A binder for this site on ribonuclease P protein component 4, from Candidatus Methanomassiliicoccus intestinalis, faces a mixed surface: nonpolar side chains lie among many arginines and lysines, across helices and an N-terminal loop. How can it cover the greasy parts while accommodating so much positive charge?

Target: MTKKRISSKEIRHISIDRINTLMQMARNESRYGNYIRSKRYVELARKISNKTKTSIPKGDLYCKTCLSPLIPGMNCRVRLNSGHLCIHCLNCGKIIRTSYAYKKSD

Starting minibinder, 74 residues: QITEEAFEPIDENFQKALDILEAIKTGNKADAEKLIKAENEEDEDELFEKAFKILEKFEEDFEKLIEEDDKEEP

Co-folded model of the target and the binder:
């Protein structure tokens, strides 16, 4: 058997999958009140994201201030205000805002 | 360029750590100890820390593997 190489696309896919798994572990710990362990998973996922230059998937939101995974209806509130998606972290009070309509012609 | 042969051991360790952590979560301490080859009398926090260090090693090894690939690419 000859060696098979992993393409850059596959490396990125693997990185995203591992980040998703870690973020799911973080959410599970947070749901059970294990906030210290939860933050350790988020920290690790962030390190992988930074080192592999991959973005943390949009479905794996976390608070960059307190490193809590954001679970709508549990530890954060999500509101739509005047063209912004606003996410309020209830653990530390940080507000995360994302504009959704920047491009003029579409 | 990264080969599957270089990556597979690193990824297998990641999956092993996930299996250990799941066993701890479900209260199957004996299964977790077997997977990690830990001696008896380790408490749940010690098993968690050992499993988490395996996850940290994945990050380190994966990063090193990617950095080596970047150097060999243009």

All structures and outcomes here come from computational prediction, with nothing measured in an assay. Each variant is made from, and compared with, the best design so far, called the baseline. Mutations always belong to the binder, and target residues are marked as such.

## Variant 1

F7 in helix 1 rests on target I6 and I14, and F58 in helix 3 on target R18 and I48. What is the expected binding outcome of F7Y/F58Y?

Probably diminished binding. Y7 keeps only target I14, Y58 just grazes target R18, and the binder shifts, losing the backbone hydrogen bond from its I2 to target I6. The added hydroxyls may be costly to bury against isoleucines.

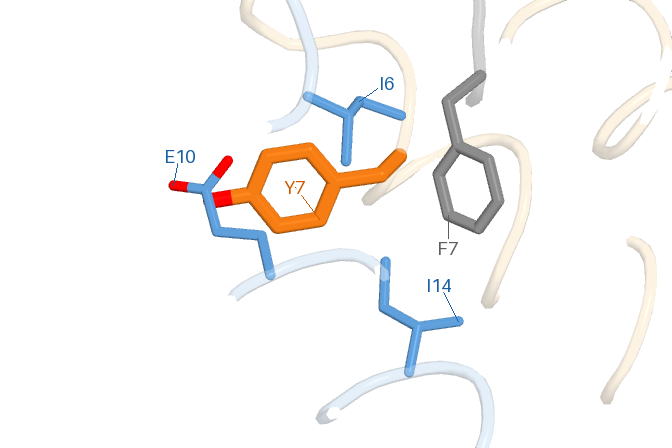
F7Y beside target I6, E10 and I14, with the old side chain gray, the new one orange and target residues blue. Dashes in these pictures mark polar contacts in a single prediction; the discussion ignores those that don't recur across predictions.

## Variant 2

D11 in helix 1 forms a salt bridge with target R18, while F52 in helix 3 covers target R40, Y41 and L44. Does D11S/F52I weaken predicted binding?

Yes, it does. S11 loses the bridge, and I52 reaches only target Y41. Either the missing charge or the missing broad ring could account for the loss.

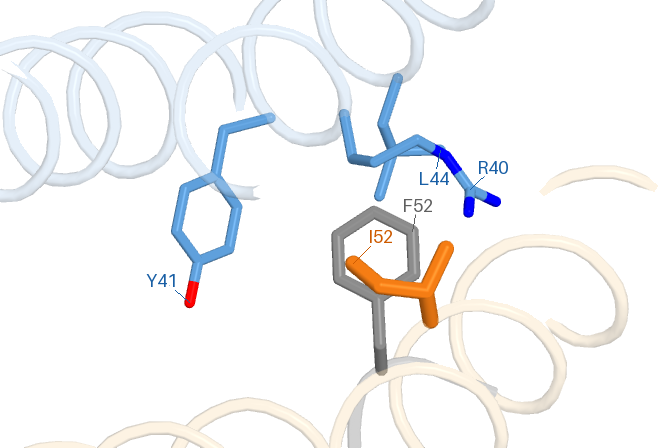
F52I with target R40, Y41 and L44.

## Variant 3

In helix 1, F7 contacts target I6 and I14, and L18 contacts target T21 and M25. Is it true or false that F7Y/L18V would boost predicted affinity?

False; predicted affinity falls sharply. The binder cannot be placed reliably, so no contacts explain the drop. Valine's shorter reach and poorer fit in helices may add to any cost of the tyrosine.

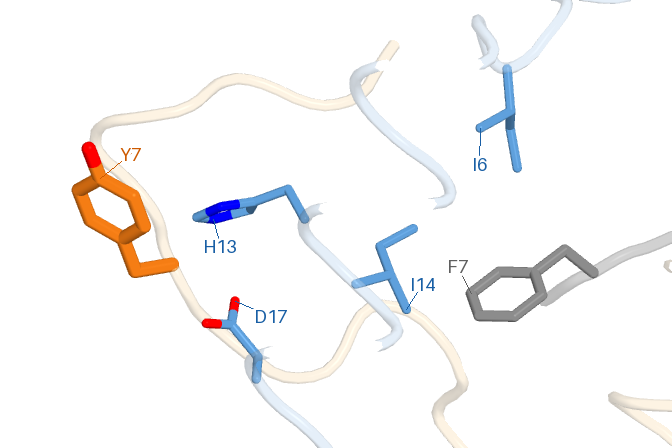
F7Y laid onto the baseline pose, near target I6, H13, I14 and D17.

## Variant 4

K25 in helix 1 leans on target Y32, while D69 in helix 3 has no stable partner. Is modelled binding preserved, improved or reduced following K25Q/D69A?

Improved, and both mutations enter the baseline. Q25 lies against target M25 and E29, hydrogen bonding to the former's backbone and to the latter. A69 shows no lasting contact in this variant. Glutamine's amide, both a donor and an acceptor, offers a plausible explanation, though alanine may also stabilize helix 3.

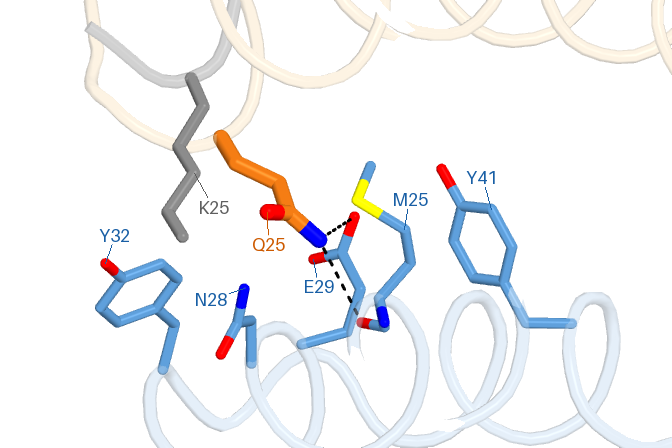
K25Q among target M25, N28, E29 and Y32.

## Variant 5

T3 in the opening loop skims target residues 4 to 6. E4 in helix 1 touches target K4 and I6, F62 in helix 3 meets target I11 and T52, and E73 in the tail has no regular partner. What is the expected outcome of T3P/E4L/F62V/E73D?

Probably improved binding, and all four mutations join the baseline. L4 retains the old contacts, including a backbone hydrogen bond with target K4. P3 still skims the loop, V62 keeps only target T52, and D73 stays free. Binder Q1 gains a backbone hydrogen bond to target R5 and contacts with target I6 and S7. Proline and leucine may settle the N-terminus against the target loop, but their effects are not isolated.

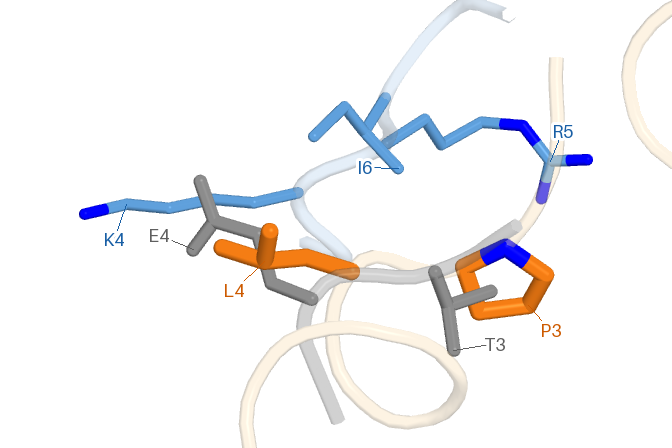
T3P/E4L alongside target K4, R5 and I6.

## Variant 6

P3 brushes the target loop, while E59 in helix 3 lies along target L44, K47 and I48 and pairs with target K51. Does P3W/E59Q weaken binding in the model?

Yes, it does. W3 adds packing against target K3 and R5, but Q59 loses the salt bridge and touches only target I48 and K51. Removing an acid between lysines plausibly hurts, even though binder E63 takes over the bridge. Losing proline's rigidity could also matter.

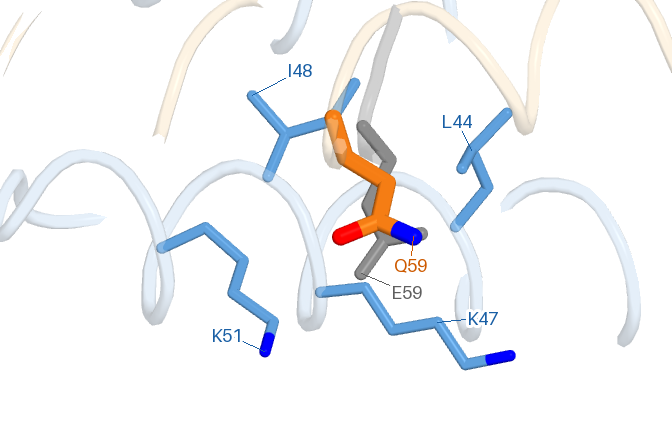
E59Q facing target L44, K47, I48 and K51.

## Variant 7

In helix 3, E49 pairs with target R40, and E60 makes no consistent contact. Would E49D/E60K boost computed affinity?

No; computed affinity stays level, and the baseline stands. D49 still bridges to target R40, and K60 remains unengaged. The flexible arginine can apparently accommodate a shorter acid.

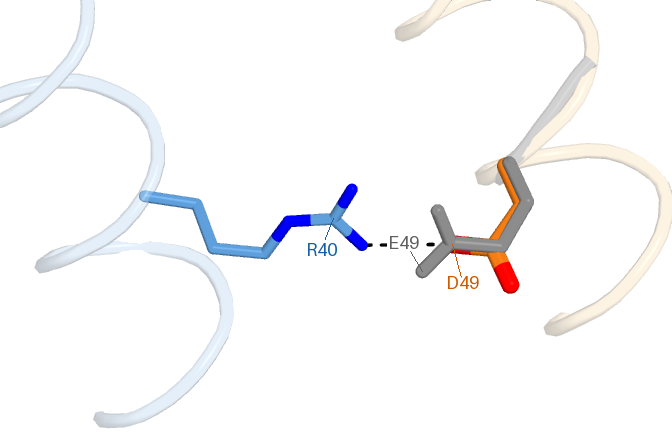
E49D opposite target R40.

## Variant 8

P3 lightly touches the target loop, and D11 in helix 1 pairs with target R18. Is predicted binding preserved, improved or reduced following P3Q/D11E?

Preserved, and neither mutation is kept. Q3 remains peripheral, and E11 maintains the salt bridge. Together with the serine in variant 2, this suggests that charge matters more than length at position 11.

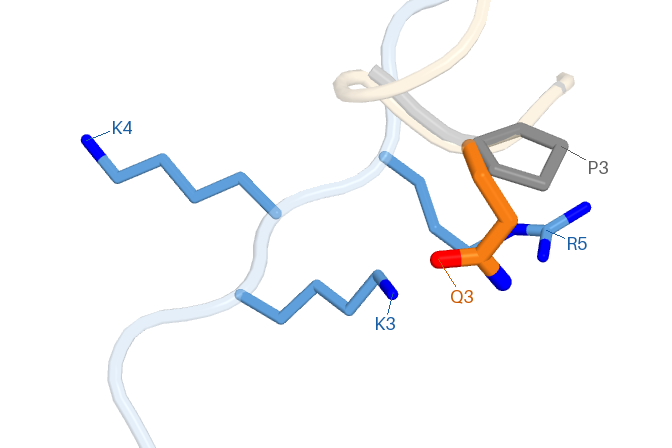
P3Q near target K3, K4 and R5.

## Variant 9

L21 in helix 1 contacts target Y41. In helix 3, E49 pairs with target R40, E56 grazes target R40 and L44, and F58 sits on target I48. What is the expected outcome of L21N/E49Q/E56V/F58I?

Probably greatly diminished binding. No dependable bound structure emerges, leaving the cause uncertain. The variant removes two acids near an arginine, makes one nonpolar contact polar and shrinks another, so several costs may accumulate.

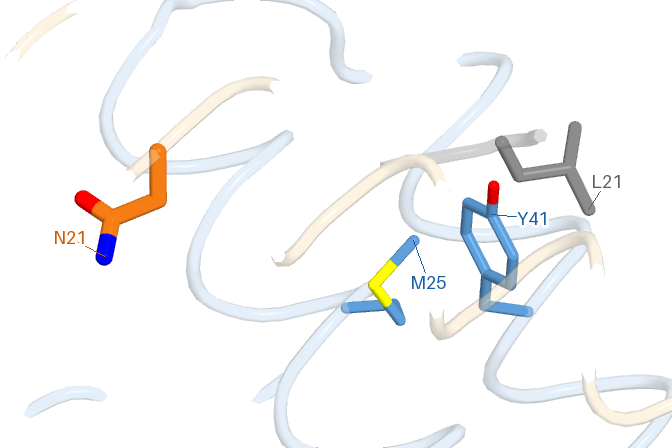
L21N overlaid on the baseline pose, with target M25 and Y41.

## Variant 10

I24 in helix 1 brushes target R37. In helix 3, D45 pairs with that arginine, F58 meets target I48, and V62 meets target T52. Does I24Q/D45W/F58S/V62T weaken predicted binding?

Yes, severely. The binder's position is too uncertain to assign contacts. Three nonpolar side chains become polar and an acid becomes a bulky ring, which could erode both packing and charge pairing.

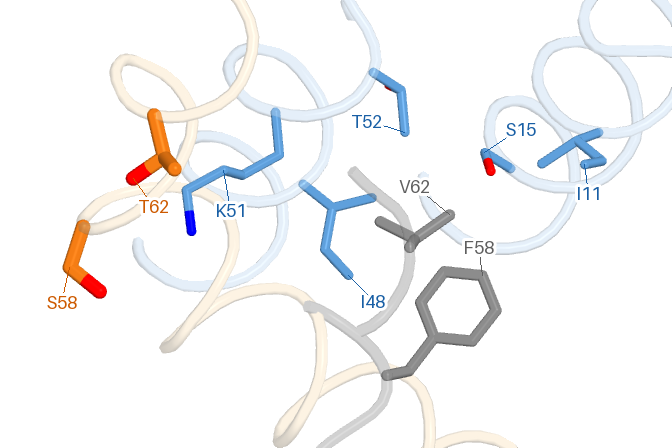
F58S/V62T laid onto the baseline pose, near target I11, I48, K51 and T52.

## Variant 11

Late in helix 3, V62 touches target T52, L65 grazes target I11, and I66 contacts target I11, R12 and T52. D70 hydrogen bonds to target S8 and pairs with target R12. Is it true or false that V62E/L65F/I66L/D70N would raise modelled affinity?

False; modelled affinity drops steeply, with no trustworthy arrangement to inspect. Burying a charge at 62, reshaping the packing at 65 and 66, and neutralizing 70 are all possible causes.

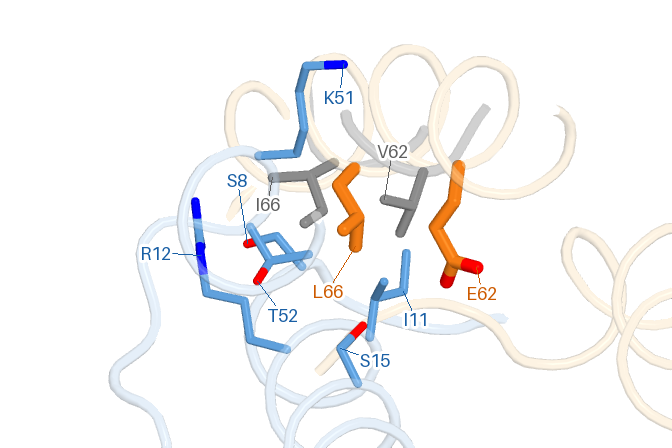
V62E/I66L overlaid on the baseline pose, by target S8, I11, R12 and T52.

## Variant 12

Along helix 3, E44 and E72 pair with target R37 and R5, respectively. F48 covers target R37 and Y41, and F52 covers target R40, Y41 and L44. Is computed binding preserved, improved or reduced following E44A/F48Y/F52L/E72K?

Reduced. Both salt bridges disappear and L52 misses target L44, while Y48 keeps its partners. Isoleucine at 52 also misses that leucine, hinting that the ring's reach is useful, although the charge changes could explain the loss too.

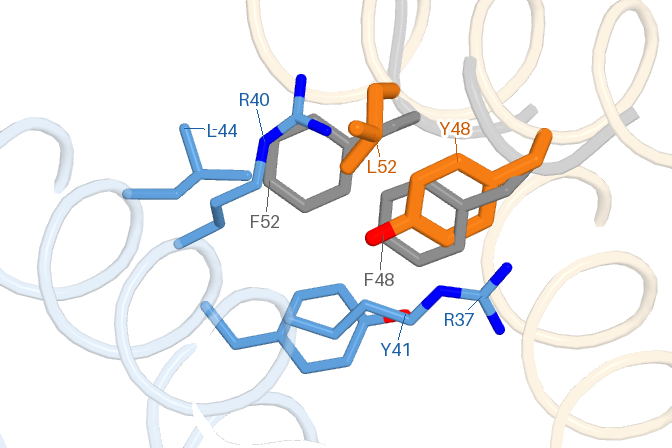
F48Y/F52L against target R37, R40, Y41 and L44.

## Variant 13

L4 in helix 1 touches target K4 and I6, and F48 in helix 3 touches target R37 and Y41. What is the expected binding outcome of L4I/F48H?

Probably unchanged binding, so the baseline remains. I4 loses target I6 but holds the backbone hydrogen bond with target K4. H48 still lies against target R37 and now hydrogen bonds to target Y41, while binder E56 gains a bridge to target R40. These polar contacts may offset the lost packing.

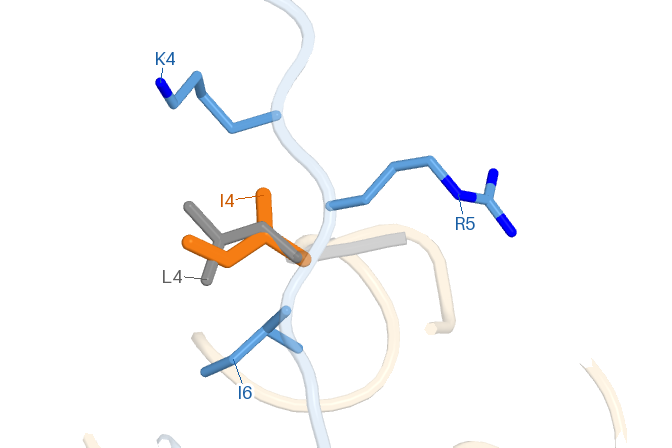
L4I beside target K4, R5 and I6.

## Variant 14

In helix 1, E5 has no persistent partner, and E22 rests on target M25. Does E5D/E22K weaken predicted binding?

No, it looks unaffected, and the baseline is retained. D5 stays free, and K22 still touches target M25. That contact likely uses the methylene groups common to glutamate and lysine, making the charge secondary.

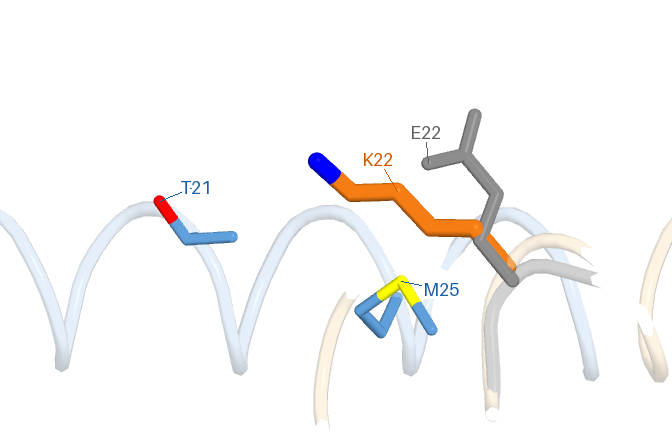
E22K with target T21 and M25.

## Variant 15

F14 in helix 1 nestles among target R18, L22 and I48. In helix 3, F48 covers target R37 and Y41, E59 runs from target L44 to a salt bridge with target K51, and I66 meets target I11, R12 and T52. Would F14R/F48I/E59L/I66S boost predicted affinity?

No; predicted affinity goes far down, and the complex is too uncertain to reveal why. Arginine at 14 would bring positive charge into a nonpolar patch beside target R18, while the other mutations remove a ring, an acid and a hydrophobic side chain.

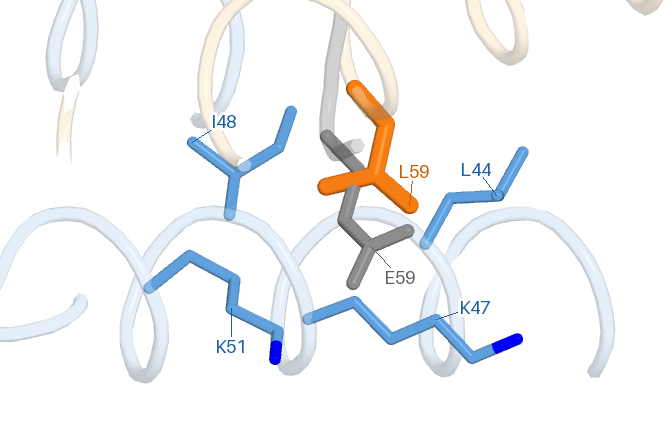
E59L with target L44, K47, I48 and K51.

## Variant 16

At the N-terminus, Q1 touches target R5, I6 and S7, while L4 touches target K4 and I6. Is modelled binding preserved, improved or reduced following Q1E/L4R?

Preserved, and the baseline holds. E1 adds a salt bridge with target K3, R4 adds one with target E10, and the backbone hydrogen bonds persist. The new charge pairs may only repay the cost of shedding water and ordering flexible side chains.

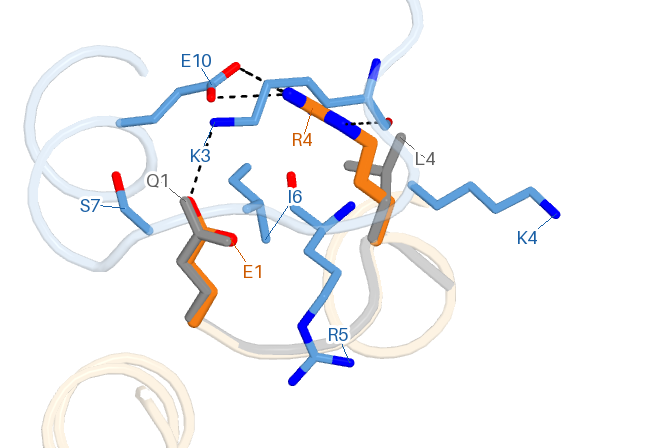
Q1E/L4R among target K3, K4, R5, I6, S7 and E10.

## What the predictions favor

The best design is variant 5, which carries T3P/E4L/K25Q/F62V/D69A/E73D and is predicted to bind far better than the start.

Its sequence: QIPLEAFEPIDENFQKALDILEAIQTGNKADAEKLIKAENEEDEDELFEKAFKILEKFEEDVEKLIEEADKEDP

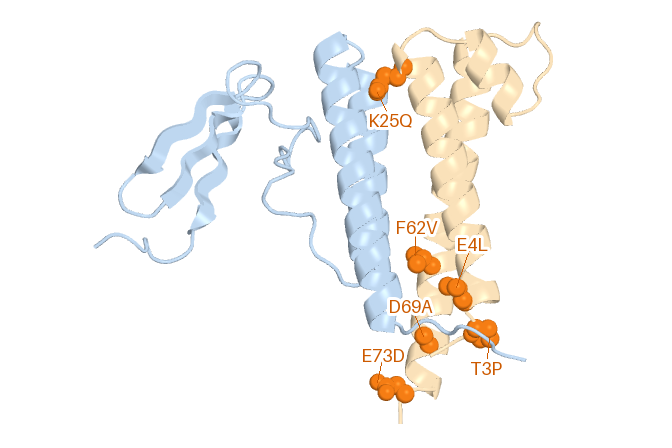
The final complex, with the target pale blue, the binder pale orange and side chains that differ from the start as orange spheres.

Because every variant combines mutations, preferences at single positions are inferences. The predictions favor a nonpolar center, with phenylalanines at binder positions 7, 14, 52 and 58 and aliphatic side chains at 18, 21, 62 and 66. Around it, acids at 11, 44, 45, 49, 59, 70 and 72 meet the target's arginines and K51. Either acid serves at 11 and 49.

At the edges, the models favor a hydrogen-bonding glutamine at 25 and an N-terminal backbone paired with the target loop. Positions 4 and 22 accept varied side chains, and 48 tolerates histidine. The predictions argue against adding hydroxyls at 7 and 58, shrinking the central rings, putting polar or charged groups into the nonpolar contacts, and removing acids that pair with the target's positive charges.